Design review of a nanobody against an Actinomycetes YCII-related domain-containing protein

A phenylalanine, surrounded in the model by nanobody side chains, was the most distinctive residue of the site on this target, a YCII-related domain-containing protein from Actinomycetes. It belonged to a mostly helical, largely nonpolar patch that also carried an arginine. All structures and binding effects described here, however reasonable they look, were computed and not measured.

Target sequence: MDDGAAHEPEEWVVLLHTPGPGVDGPIFGDPRFAHHRAFLQSMAERGWLVAAGPFGDAGAEGMTVLRVRGPGAAAEAKRLAEADQSVTQGLLTVRVRPWRVVSQAEPATS

Starting nanobody: EVQLVESGGGLVQAGGSLRLSCVASGIISFGDFMAWYRQPPGNERDWVATIIGGWTYYADSVKGRFTVSRDNAKNTLYLQMNSLEPEDTATYYCWDFDEKIWGQGTLVTVSS

Residues are numbered sequentially along each chain, without an antibody numbering scheme. In the starting model, target Phe28 lay against the binder's framework Trp47 and CDR2 residues Thr50 and Tyr57. Binder Thr50 and Tyr37 hydrogen-bonded to the target backbone, while binder Asp32 and Asp98 formed salt bridges with target Arg37. Each variant was made from, and compared with, the best design at that point, called the parent sequence.

1. Histidine in place of Phe97, in the binder's CDR3, was predicted to weaken binding. The phenylalanine had rested on target Pro31 and Ala34, and the variant could not be placed reliably on the target. A smaller, more polar ring was probably a poorer partner for those nonpolar side chains.

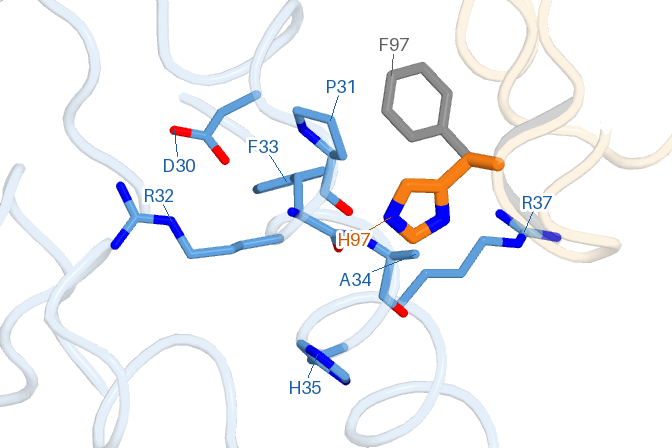
Histidine (orange) in place of Phe97 (gray), overlaid on the parent's pose, with target residues including Pro31 and Ala34 in blue. These views use one predicted model apiece and draw its polar contacts as dashes; some don't hold up in repeat predictions, and the text doesn't count them.

2. With tryptophan in place of Thr50 in CDR2, the modelled interface deteriorated. Threonine had both touched target Phe28 and hydrogen-bonded to its backbone. No dependable binding arrangement emerged for the variant, perhaps because the bulky indole crowded this spot and could not reproduce the hydroxyl's bond.

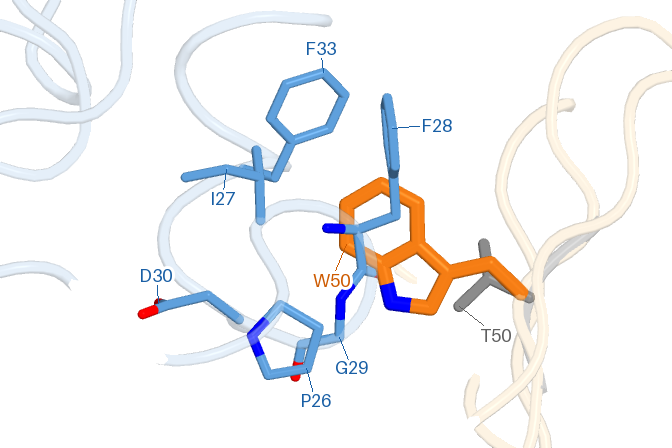
Tryptophan in place of Thr50, overlaid on the parent's pose near target Phe28 and Gly29.

3. Lysine in place of Tyr57, also in CDR2, was expected to reduce affinity. The tyrosine had lain against target Phe28, whereas the variant's position on the target was uncertain. A flexible, charged chain was presumably a poor substitute for a flat ring beside an aromatic partner.

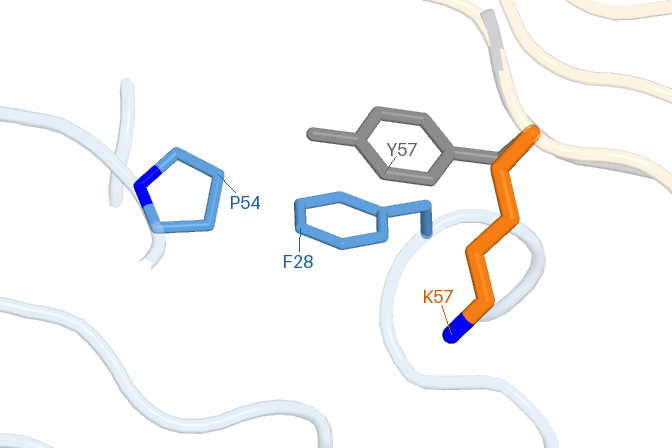
Lysine in place of Tyr57, superimposed on the parent's pose with target Phe28 and Pro54.

4. Methionine in place of the binder's Thr50 was predicted to be damaging. The model gave no trustworthy contacts for this variant. Although methionine often suits aromatic neighbours, it is longer than threonine and has no hydroxyl, so the edit likely sacrificed the hydrogen bond to the backbone of target Phe28.

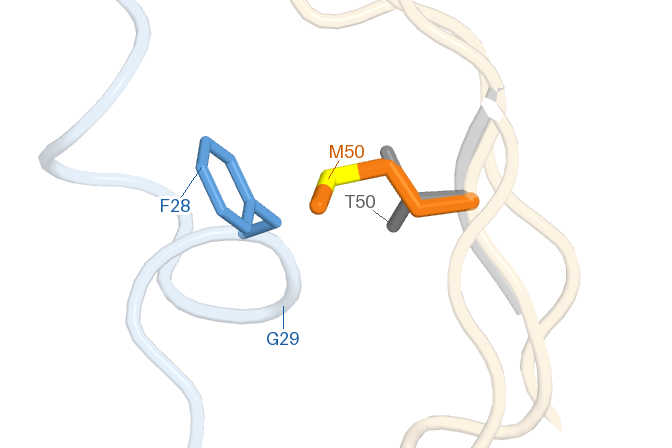
Methionine in place of Thr50, set on the parent's pose beside target Phe28 and Gly29.

5. Weaker binding was predicted for aspartate in place of the binder's Thr50. The variant had no well-defined orientation on the target. Aspartate is close to threonine in size, but it would bring a charge against target Phe28 and normally cannot donate a hydrogen bond, suggesting that being small and polar was not enough.

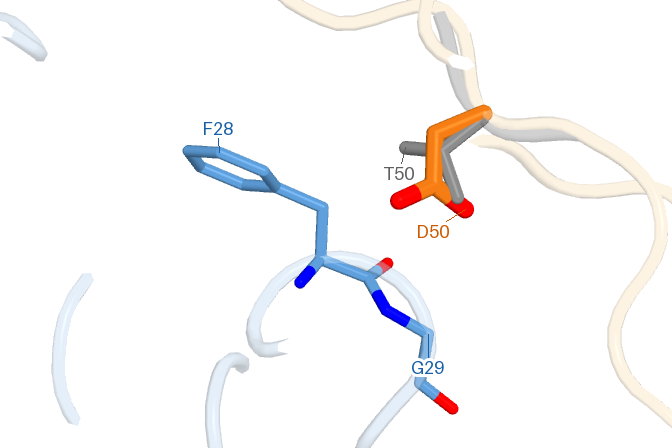
Aspartate in place of Thr50, overlaid on the parent's pose with target Phe28 and Gly29.

6. Tyrosine in place of Phe33, in the binder's CDR1, was expected to reduce affinity. The original ring had leaned on target Arg37, and the variant's contacts were too uncertain to interpret. Since the edit added only a hydroxyl, the extra length or polarity may have been hard to accommodate.

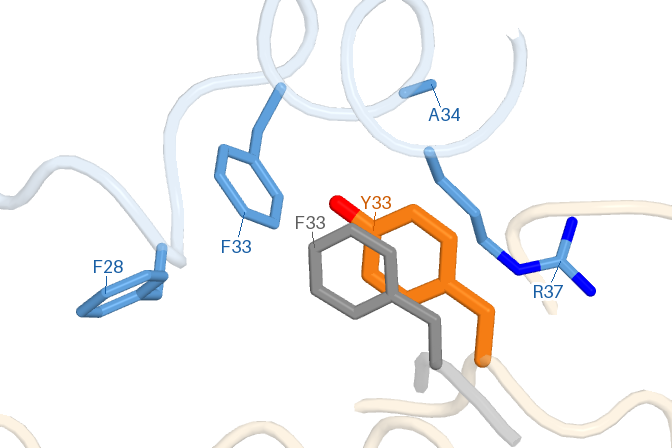
Tyrosine in place of binder Phe33, with target Phe28, Phe33, Ala34 and Arg37.

7. The modelled interface deteriorated with arginine in place of the binder's Phe33. No convincing complex was obtained. The edit put a positive charge where a nonpolar ring had met target Arg37, making repulsion a plausible cause. The starting design remained the parent sequence.

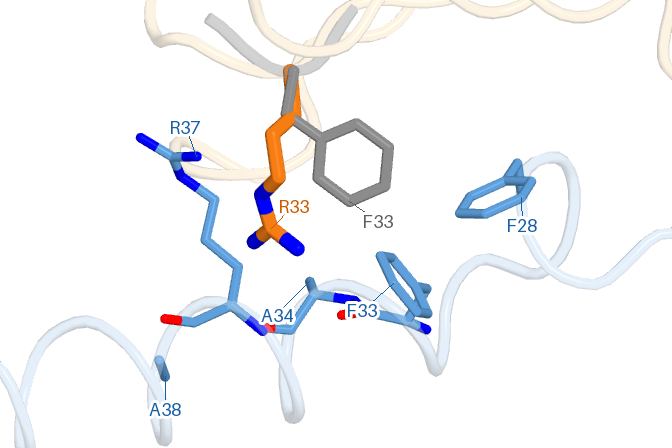
Arginine in place of binder Phe33, superimposed on the parent's pose near target Phe28, Phe33 and Arg37.

8. Leucine in place of Gly31, in CDR1, was predicted to strengthen binding greatly. Neither residue kept a consistent contact with the target. Elsewhere, binder Tyr37 settled against target Gly29 and Pro31, binder Trp95 also met Pro31, and binder Asp32 lost its salt bridge to target Arg37. Leucine may have acted indirectly, by restricting a loop that glycine had left flexible, though the contacts did not establish this. The edit was carried forward.

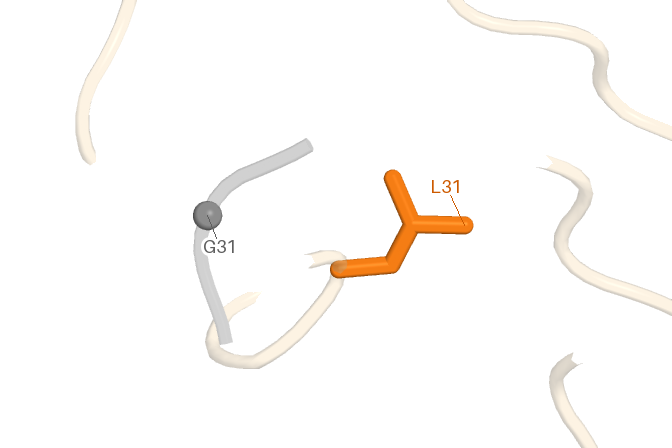
Leucine in place of Gly31, with the earlier binder overlaid on the new pose and no target residue near enough to draw.

9. Lysine in place of Phe97 in CDR3 was predicted to be severely damaging. In the parent sequence, the ring covered target Pro31, Phe33 and Ala34, while the variant found no reliable placement. Together with the histidine result, this suggested that the patch needed a hydrophobic partner.

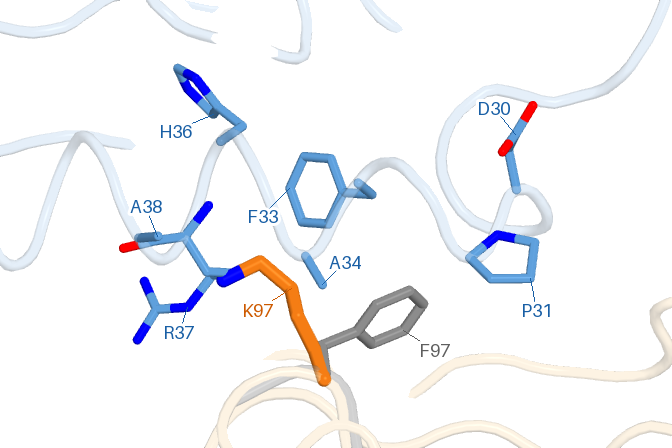
Lysine in place of Phe97, set on the parent's pose near target Pro31, Phe33 and Ala34.

10. With methionine in place of Trp95, at the start of CDR3, affinity was expected to fall. Methionine did not maintain the tryptophan's contact with target Pro31, and binder Tyr37 lost touch with that proline too. A new contact between binder Phe33 and target Phe33 apparently did not compensate. Proline rings pack well on aromatic faces, which methionine lacks.

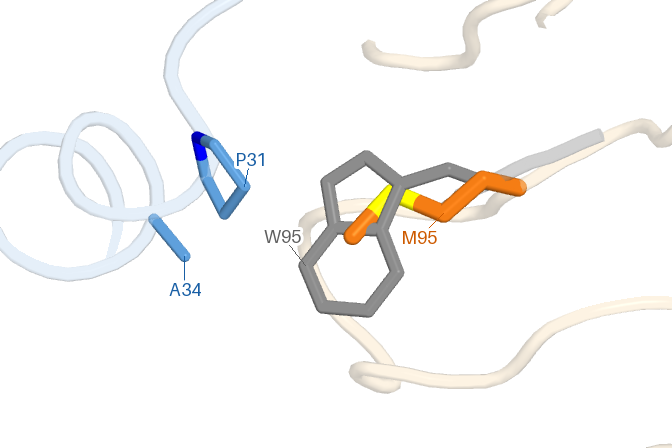
Methionine in place of Trp95, shown with target Pro31 and Ala34.

11. The modelled interface improved with leucine in place of Ile52 in CDR2. Both side chains touched target Phe28 and Phe33, so the contacts alone did not explain the gain. Moving the branch point farther from the backbone may have allowed a closer fit to the rings. Leu52 joined Leu31 in the parent sequence.

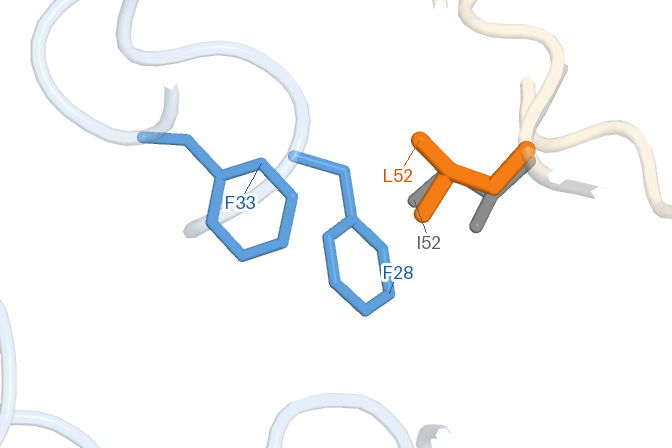
Leucine in place of Ile52, beside target Phe28 and Phe33.

12. Valine in place of the binder's Tyr57 was expected to reduce affinity sharply. Valine still reached target Phe28, and binder Trp55 gained a contact with target Pro54, so no lost partner accounted for the drop. A short, branched side chain probably covered Phe28 much less fully than the aromatic ring had.

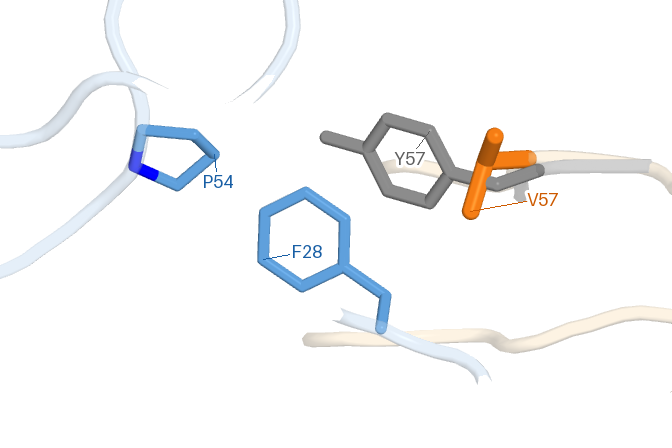
Valine in place of Tyr57, with target Phe28 and Pro54.

13. Arginine in place of the binder's Tyr57 was predicted to weaken binding greatly. Where tyrosine had sat against target Phe28, the model could not locate the variant with any assurance. As with lysine and valine, losing the aromatic ring was the likely cost.

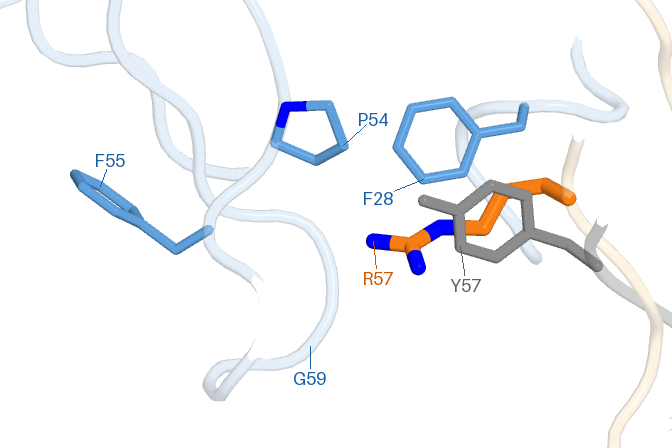
Arginine in place of Tyr57, with target Phe28, Pro54, Phe55 and Gly59.

14. Methionine in place of the binder's Phe33 was predicted to be advantageous. It kept the contact with target Arg37 and also reached target Phe28 and Phe33, while binder Leu52 exchanged its contact with target Phe33 for one with Pro54. Being both flexible and nonpolar, methionine could plausibly fit against the target's rings in a way that phenylalanine, tyrosine and arginine could not. Met33 was added to the parent sequence.

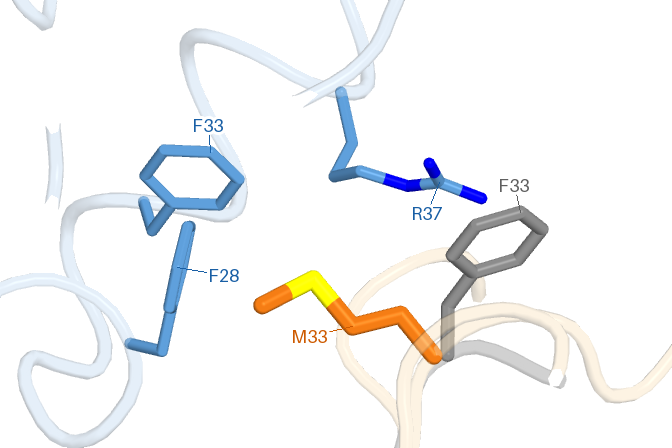
Methionine in place of binder Phe33, with target Phe28, Phe33 and Arg37.

15. Arginine in place of Lys100, in CDR3, was predicted to be tolerated, with binding essentially unchanged. Arginine retained the lysine's contact with target Ala34, hydrogen-bonded to that residue's backbone, and both touched and hydrogen-bonded to target His35. The cost of displacing water and ordering a long side chain may have offset these additions. The parent sequence kept Lys100.

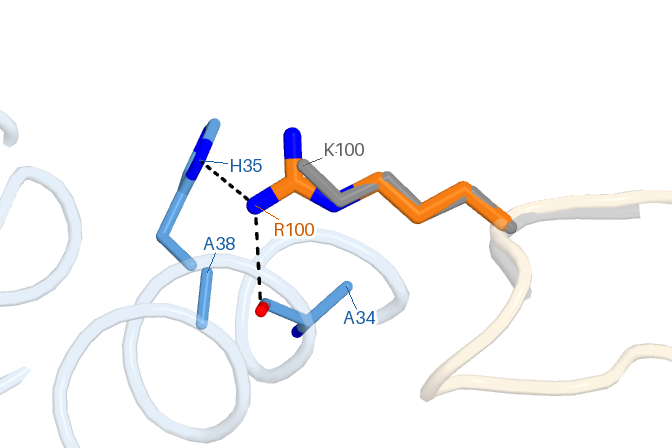
Arginine in place of Lys100, near target Ala34, His35 and Ala38.

16. Asparagine in place of Asp32, in CDR1, left the expected affinity about the same. The salt bridge to target Arg37, present again in the parent sequence, gave way to a glancing contact. Meanwhile, the backbone of binder Leu31 hydrogen-bonded to Arg37, binder Asp98 pressed against it, and binder Leu52 lost contact with target Phe28. These shifts may have balanced out, and the edit was not kept.

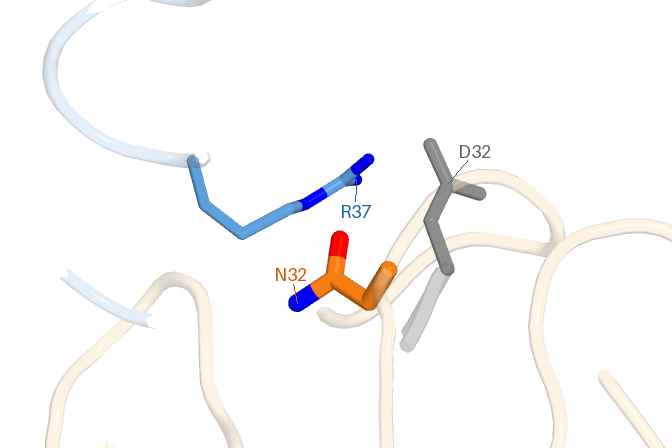
Asparagine in place of Asp32, shown with target Arg37.

17. With valine in place of the binder's Trp95, the modelled interface deteriorated. The contact with target Pro31 disappeared, and valine made no lasting one of its own. Like methionine, it was hydrophobic but seemingly lacked the reach and breadth of the indole.

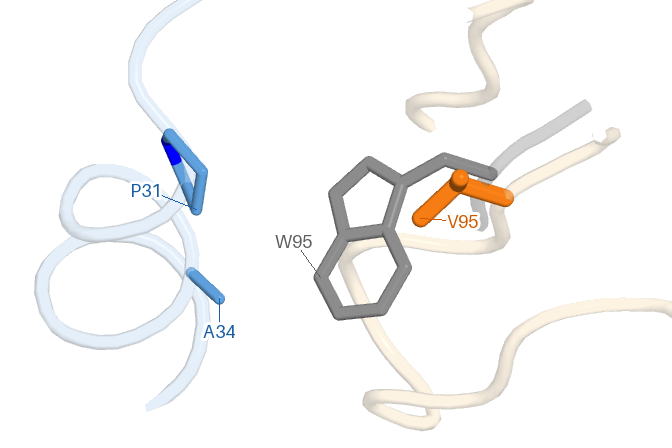
Valine in place of Trp95, with target Pro31 and Ala34.

18. Lysine in place of Asp98, in CDR3, was predicted to be highly damaging. The aspartate had formed a salt bridge with target Arg37, and the variant yielded no credible bound arrangement. Reversing the charge presumably turned an attraction into a repulsion.

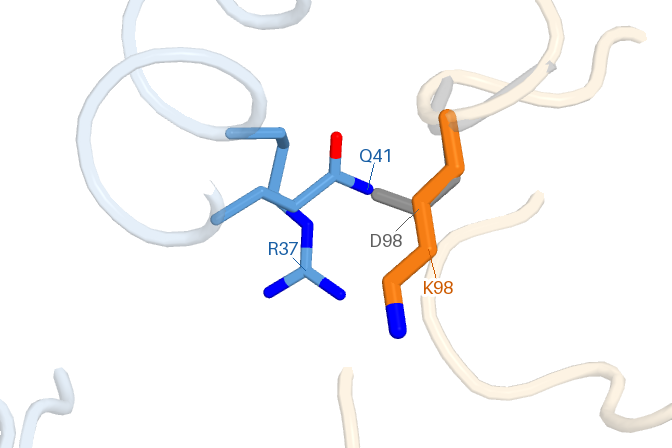
Lysine in place of Asp98, overlaid on the parent's pose with target Arg37 and Gln41.

19. Much weaker binding was predicted with arginine in place of the binder's Asp98. The edit removed an acidic partner of target Arg37 and left the binder's placement unresolved. The agreement with lysine pointed to positive charge as the problem, although added length could also have contributed. Asp98 was retained.

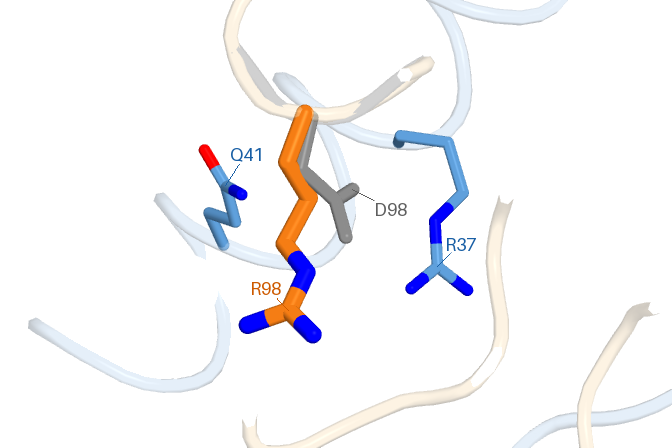
Arginine in place of Asp98, superimposed on the parent's pose with target Arg37 and Gln41.

The best design overall carried leucine in place of Gly31, methionine in place of Phe33 and leucine in place of Ile52. It was predicted to bind far more strongly than the starting nanobody, and its interface was modelled with confidence.

Final nanobody: EVQLVESGGGLVQAGGSLRLSCVASGIISFLDMMAWYRQPPGNERDWVATILGGWTYYADSVKGRFTVSRDNAKNTLYLQMNSLEPEDTATYYCWDFDEKIWGQGTLVTVSS

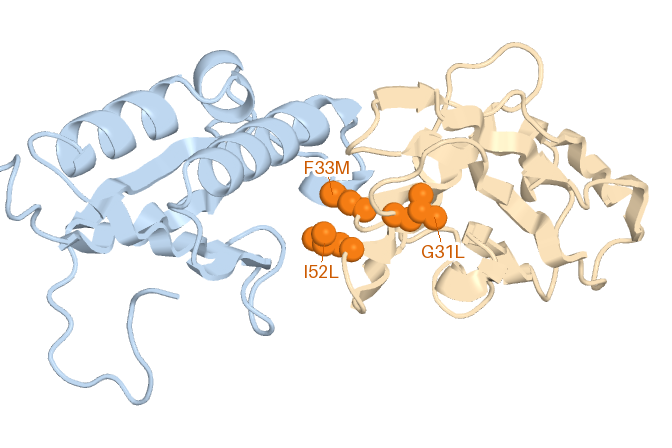
The whole final complex, with the target in pale blue, the binder in pale orange and the side chains that differ from the start as orange spheres.

The predictions favored a binder that enclosed target Phe28 in well-fitted, mostly nonpolar side chains. On the binder, this meant Trp47, an aromatic ring at position 57, leucine at 52 and a flexible methionine at 33, with Thr50 and Tyr37 hydrogen-bonding to the backbone of target Phe28 and Gly29. The patch around target Pro31 and Ala34 was best served by the broad aromatic faces of binder Trp95 and Phe97. Leucine was strongly preferred to glycine at binder position 31, apparently through an indirect effect.

Opposite target Arg37, the predictions favored keeping an acidic residue at binder position 98, whereas position 32 tolerated a neutral amide. Extra hydrogen bonds from binder position 100 brought no clear gain. The binder edits they argued against were positive charges at 33, 57, 97 or 98, more polar rings at 33 or 97, smaller nonaromatic side chains at 57 or 95, and bulk or negative charge at 50.